Nanobody recognition of a MarR family regulator

The surface covered by this nanobody is made mostly of helices, where aromatic and aliphatic side chains lie among charged and polar ones, together with nearby loops and a polar C-terminal tail. It belongs to a DNA-binding MarR family transcriptional regulator from the Terrabacteria group. Nothing here has been assayed: the structures and all effects on binding are a model's predictions.

Target sequence: MDSKTKSDIVHQVRAFNRFYLPAMNLLGNHYLGSEYSASEARVIYEIYEQEGCNAAHISKVMNMDKSYLSRVINRHVKKGYIERRQSQQDSRSYRLYLTEKGKQRAEAFIQASDTEIWQIIGRLTDEELRELEQAMCRIMQLMQKGEDNENRSV

Starting nanobody: EVQLVESGGGVVQPGGSLRLSCAASGFTFSRHNMYWYRQAAGIERELIASISPSGATDYVDSVKGRFTISRDNSENTMYLQMNSLRAEDTGLYYCARPRTSGRFPGGSVGRLYLYWGQGTLVTVSS

Predicted complex (target, then binder):
């Protein structure tokens, strides 16, 4: 592939990004109008998806500074969203769980986000929605080629 | 712990068929996109088929019309039906899952990565 063709492809990817980010309202620094940043809210979701994980896991998968993560976790604990339980395998490490209040808060954010996305795409026909889904799946497949492996059977 | 276990590989003649399975555990299978990859000797892994939680499928051109991806969410299992097999289909077949589902709002600054199985070998020879 010659350099002009490579440049044209790069420009189309950039054009897509410039179109898509504002069209989907993805440029905000605050999550759904809340006081939380996207990263702070994401810590709750990592625990929701993998209850019993520890802070080292979250720091690794989110590439988040350990000191900052510790402060975020402490804030969520004080607000009653996250609780710590002592690990049975290592008495000096703690496993992280959402409280019922934390789960309810996470579900409220999920529902609000689903509603916002639907307001953007809900004008499409059923056929157009399927086309959109396929296009987005294709983009994700292409963008994930050659990514690092984090879990293996061995 | 996320686990993906492939099975169903074997030796088959050109024009034959095989059905691969990927048994999934340690996560909510029904909420994740799932992928099949293959790797021939000396070549990087290539994506060949995908299936979304809703059942939307996609294929690379080299397998379209010959391979069919499917899933059974009640059995936590993904399948690959391979028909009209050719010598170039020989390789190690992996199932894979992306790191996150679309259930949770917001983006991630973390790494993009896949969870992989150990693979199942498919050999197409006359």
């Amino acid at each position: 592939m010659d350099s002009k063709t490579k440049s044209d492809i790069v420009h189309q990817v950039r054009a897509f990004n410039r179109f898509y980010l504002p069209a989907m309202n993805l440029l905000g620094n605050h999550y759904l109008g809340s006081e939380y940043s996207a990263s702070e809210a994401r810590v709750i979701y990592e625990i929701y998806e993998q209850e019993g994980c520890n802070a080292a896991h979250i720091s690794k998968v989110m590439n988040m500074d350990k000191s900052y993560l510790s402060r975020v976790i402490n804030r969520h604990v004080k607000k009653g969203y996250i609780e710590r339980r002592q690990s049975q395998q290592d008495s000096r490490s703690y496993r992280l769980y959402l409280t019922e209040k934390g789960k309810q808060r996470a579900e409220a954010f999920i529902q609000a986000s689903d509603t916002e996305i639907w307001q953007i795409i809900g004008r499409l026909t059923d056929e157009e929605l399927r086309e959109l889904e396929q296009a987005m799946c294709r983009i994700m497949q292409l963008m994930q080629k050659g990514e690092d492996n984090e879990n293996r059977s061995v | 712990e996320v686990q993906l276990v492939e099975s169903g590989g074997g030796v088959v003649q050109p024009g034959g068929s095989l059905r691969l399975s990927c048994a999934a555990s340690g996560f909510t299978f029904s909420r994740h996109n799932m992928y099949w990859y293959r790797q021939a000797a000396g070549i990087e892994r290539e994506l060949i088929a995908s299936i979304s939680p809703s059942g939307a499928t996609d294929y690379v051109d080299s397998v379209k019309g010959r391979f069919t991806i499917s899933r059974d969410n009640s059995e936590n299992t993904m399948y690959l039906q391979m028909n009209s097999l050719r010598a170039e289909d020989t390789g190690l077949y992996y199932c894979a899952r992306p790191r996150t589902s679309g259930r949770f709002p917001g983006g991630s600054v973390g790494r993009l990565y896949l969870y992989w199985g150990q693979g199942t070998l498919v050999t197409v020879s006359s």

Residues are numbered sequentially along each chain, not by an antibody scheme. Each variant is made from, and compared with, the template, meaning the best design so far.

1. Y113F, in CDR3, is predicted to boost binding. The tyrosine only grazes target V61, Q144, E147 and E150, whereas the phenylalanine packs against V61 and N151. Without a hydroxyl to keep solvated, the ring may settle more easily against the valine. This variant becomes the template.

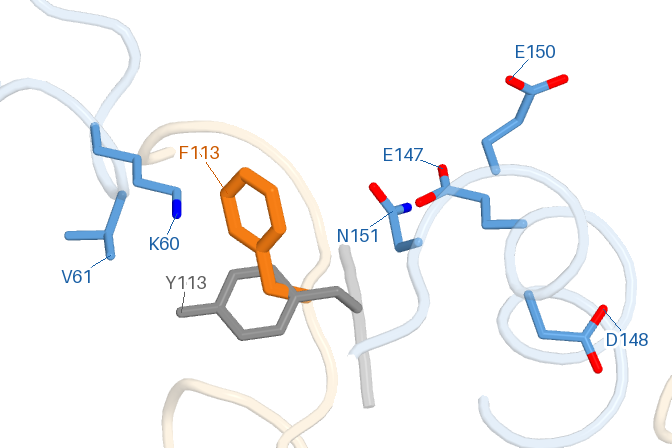
Y113F near target V61, E150 and N151, with the old side chain gray, the new one orange and target residues blue. In every panel, a dashed line is a polar contact in that particular model; the description keeps to bonds found in a majority of the models.

2. With D58T, in CDR2, predicted affinity increases. The aspartate forms a salt bridge with target R138 and rests against Q141. Threonine gives up the bridge but packs against both C137 and Q141 and hydrogen-bonds to the latter, which suggests that a close, neutral fit is worth more here than the charge pair. The substitution is carried forward.

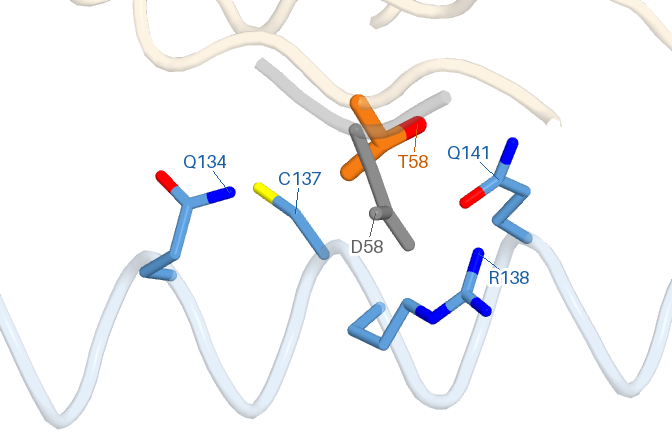
D58T beside target Q134, C137, R138 and Q141.

3. R99W, in CDR3, is expected to reduce affinity sharply. The arginine pairs with target E46, hydrogen-bonds to the backbone of V61 and lies against that residue. Tryptophan cannot supply the charge, but the model finds no reliable placement for this variant, so its contacts are unknown. The template keeps R99.

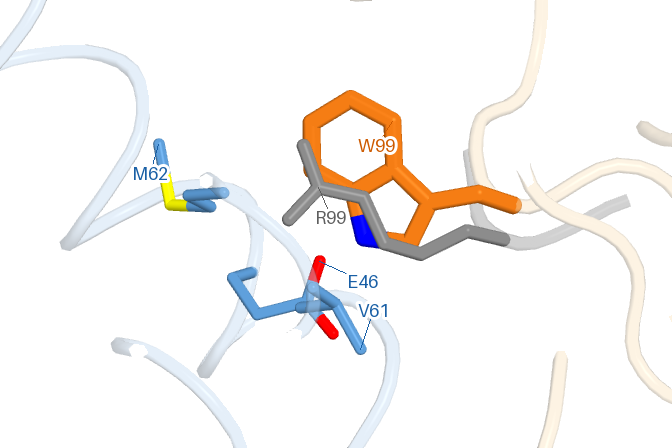
R99W with target E46, V61 and M62.

4. G107P, in CDR3, makes the nanobody more likely to bind, by the model. Glycine merely brushes target R42, while the proline ring rests on Y31 and A38. Elsewhere, binder R111 gains packing against target V61, and binder W116 loses it against target N149. Added nonpolar surface and a stiffer loop may both contribute. P107 joins F113 and T58 in the template.

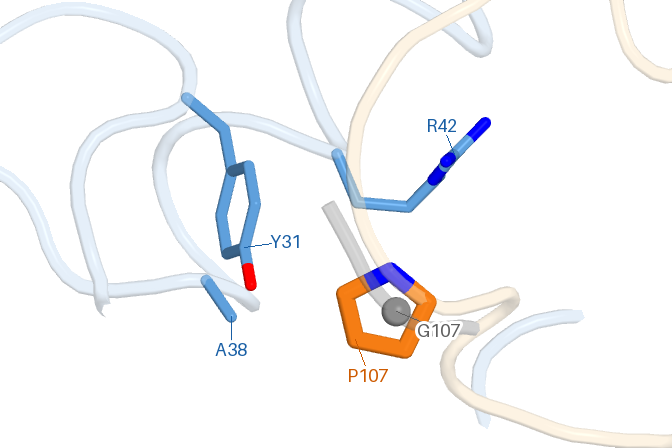
G107P alongside target Y31, A38 and R42.

5. F104Y, in CDR3, leaves predicted affinity about the same. Either ring sits among target Y45, Y48, E49 and I110, so the hydroxyl seems tolerated without being useful. New contacts from binder R103 to target I110 and from binder F113 to target N149 bring no evident advantage, and F104 stays.

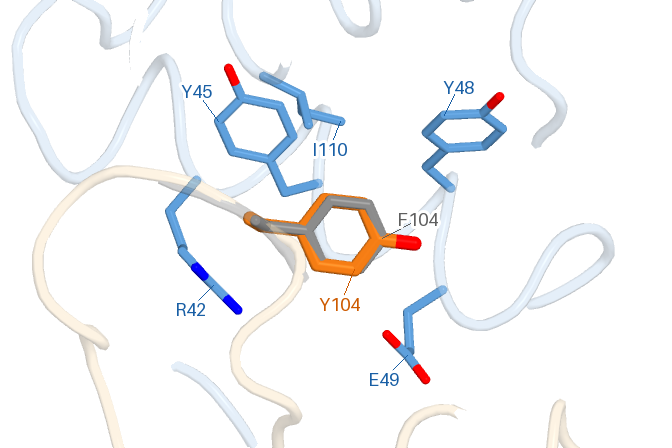
F104Y among target Y45, Y48, E49 and I110.

6. G110L, in CDR3, is predicted to diminish binding greatly. The glycine shares a main-chain hydrogen bond with target V154, but leucine finds no lasting contact. Binder P107 also parts from target Y31, and binder V109 from target R42 and M62, as though the added side chain distorts the loop. The template is unchanged.

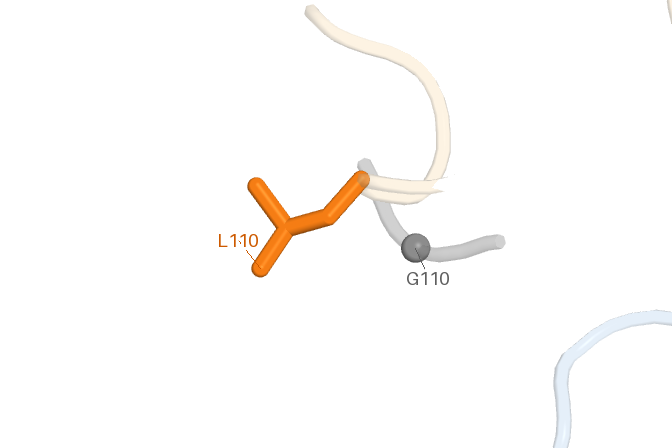
G110L, with the previous binder superimposed on the new pose.

7. Predicted affinity decreases with R103V, in CDR3. The arginine lightly touches target Y48 and I110, and valine packs against I110. These contacts do not explain the loss. R103 is retained.

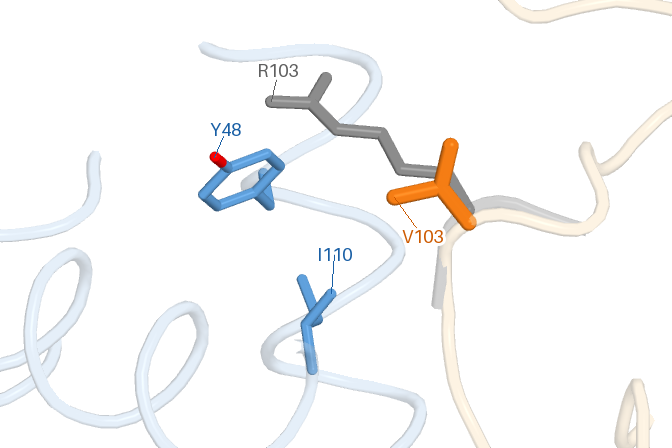
R103V next to target Y48 and I110.

8. S108F, in CDR3, leaves the nanobody far less likely to bind, by the model. Serine skims target R42 and V154; phenylalanine holds no consistent contact, and the binder shifts on the target. The ring may be too large for the original arrangement, and the template keeps serine.

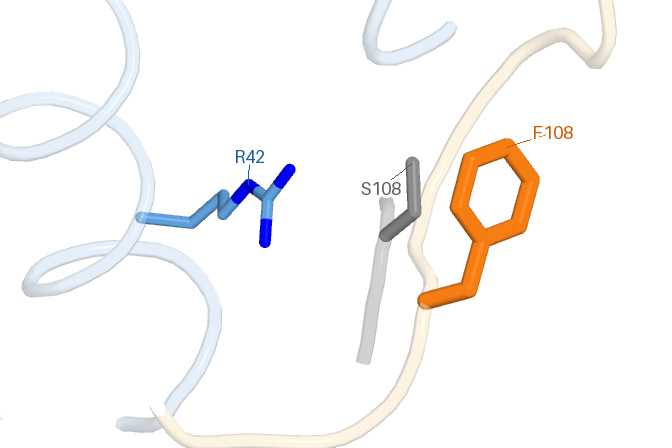
S108F with target R42.

9. G110V, in CDR3, is expected to reduce affinity severely. Glycine's backbone bond to target V154 gives way to a glancing contact with V61. Binder Y115 gains packing against target R152, but binder P107, V109 and R111 lose theirs against target Y31, M62 and V61, respectively. Together with G110L, this suggests that the loop depends on glycine's small size or backbone freedom. G110 remains.

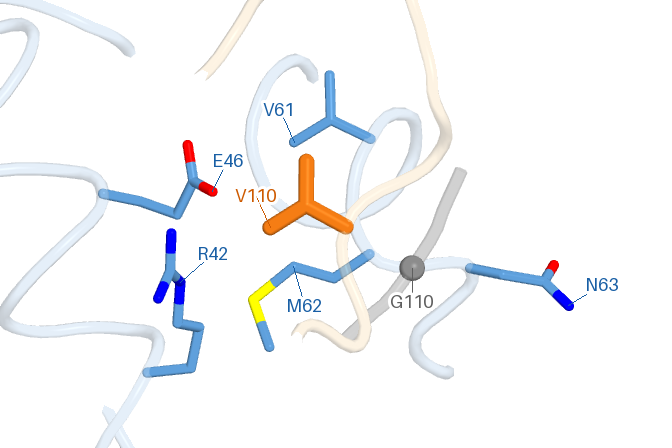
G110V near target R42, E46, V61, M62 and N63.

10. Y35A, in CDR1, is predicted to diminish binding. Tyrosine both lies against target Q144 and hydrogen-bonds to it, while alanine, presumably too short to reach, makes no stable contact. Packing between binder R111 and target V61 is also lost. The template retains Y35.

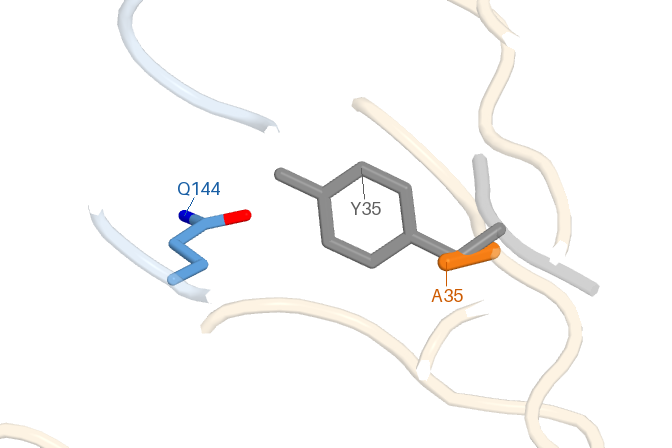
Y35A beside target Q144.

11. With N33F, in CDR1, predicted affinity decreases steeply. Asparagine scarcely meets target M140, whereas phenylalanine packs against C137, and binder R111 loses its packing against target V61. The contacts alone do not account for so large a drop, though a bulky ring may crowd this helix. The substitution is not kept.

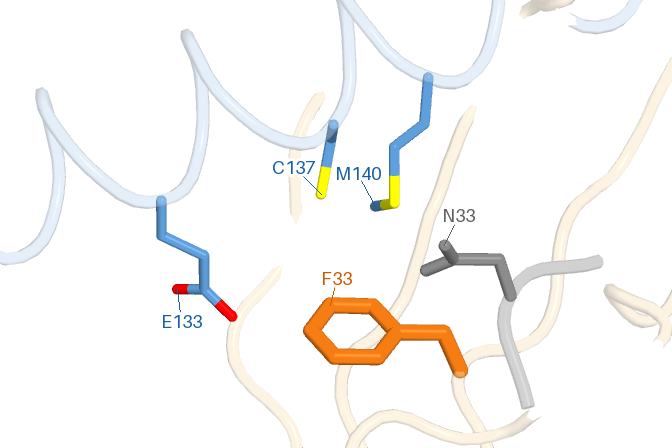
N33F with target E133, C137 and M140.

12. L112S, in CDR3, has little effect on predicted affinity. Leucine shares a main-chain hydrogen bond with target R152, and serine has no persistent contact, so this link to the tail appears dispensable. The template stays as it is.

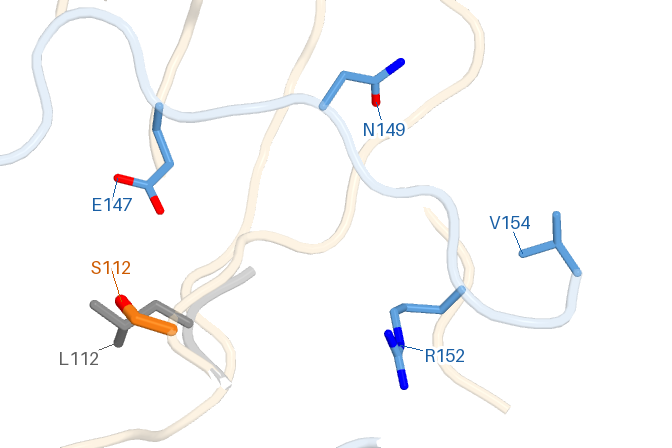
L112S near target E147, N149, R152 and V154.

13. L112F is about as likely to bind as the template, by the model. The bond to target R152 again disappears, and the ring only brushes Q144 and D148. Since a small polar residue and a large aromatic one fare alike, this side chain probably contributes little. Leucine is kept.

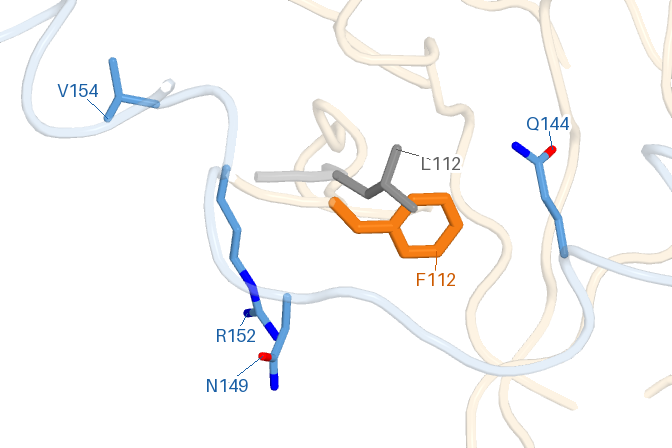
L112F near target Q144, N149, R152 and V154.

14. R99L, in CDR3, is predicted to diminish binding greatly. Leucine preserves the packing against target V61 but loses the hydrogen bond to its backbone and the salt bridge to E46. Binder P107 and V109 lose packing against target Y31 and R42, and binder R111 loses its main-chain bond to target V61. New packing by binder V2, R103 and P105 does not compensate. Nonpolar contact alone seems insufficient here, and R99 stays.

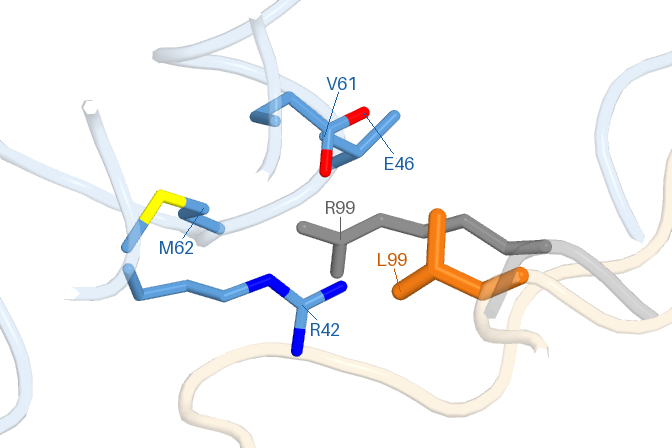
R99L with target R42, E46, V61 and M62.

15. R99T is expected to reduce affinity. Threonine barely reaches target V61 and makes neither of arginine's polar contacts, while binder R111 loses both its backbone bond and its packing with that valine. The penalty is milder than for leucine or tryptophan, a difference the contacts leave unexplained, but all three point to the value of arginine's charge and reach. The template is unchanged.

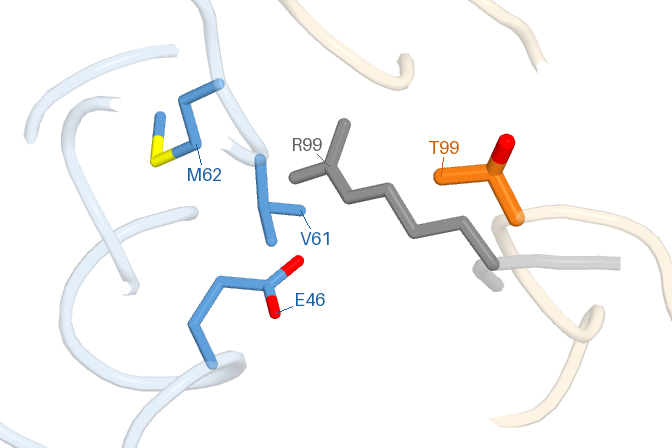
R99T with target E46, V61 and M62.

16. V109L, in CDR3, leaves predicted affinity essentially level. Valine packs against target A38, S39, R42 and M62, and leucine against only A38 and S39. The site apparently accepts either aliphatic shape, and the template keeps valine.

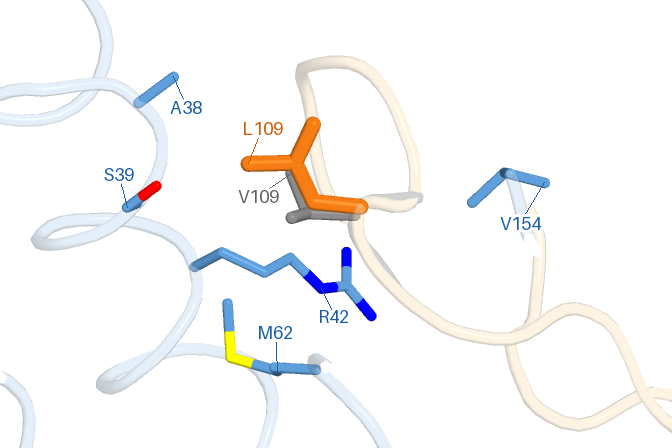
V109L among target A38, S39, R42 and M62.

The best design overall is D58T+G107P+Y113F. By the model it is far more likely to bind than the starting nanobody, although confidence in its predicted interface is moderate.

Final nanobody: EVQLVESGGGVVQPGGSLRLSCAASGFTFSRHNMYWYRQAAGIERELIASISPSGATTYVDSVKGRFTISRDNSENTMYLQMNSLRAEDTGLYYCARPRTSGRFPGPSVGRLFLYWGQGTLVTVSS

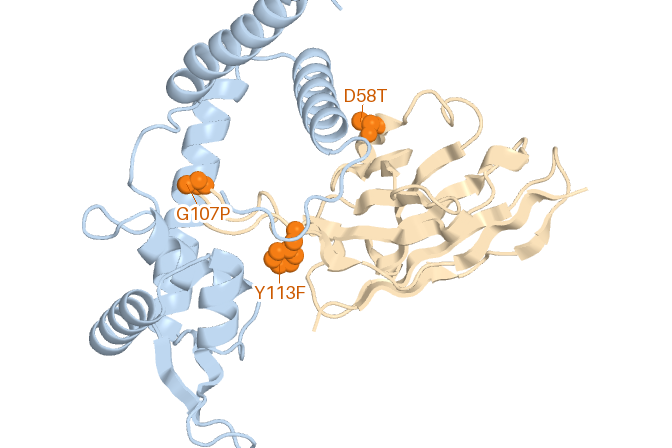
The final complex, with the target pale blue, the binder pale orange and the side chains that differ from the start as orange spheres.

Against this target, the predictions favor a CDR3 that combines a charged anchor with well-placed nonpolar groups. Binder R99 is the anchor, engaging target E46 and the backbone of V61. Around it, the model prefers an aromatic ring at binder position 104 against target Y45, Y48 and I110, proline at 107 against target Y31 and A38, valine or leucine at 109, and phenylalanine over tyrosine at 113 beside target V61. Arginine is also preferred to valine at 103.

Along the target's last helix, the predictions favor binder Y35 against target Q144, and threonine over aspartate at binder position 58 against target C137 and Q141. The modelled interface also includes hydrogen bonds from binder S52 and S54 to target E133 and from binder H32 to target E49, though no variant tests them.

Binder position 112 appears permissive. The changes to avoid, by the model, are replacing R99, shortening Y35 to alanine, and putting bulky hydrophobic side chains in place of the binder's small N33, S108 or G110.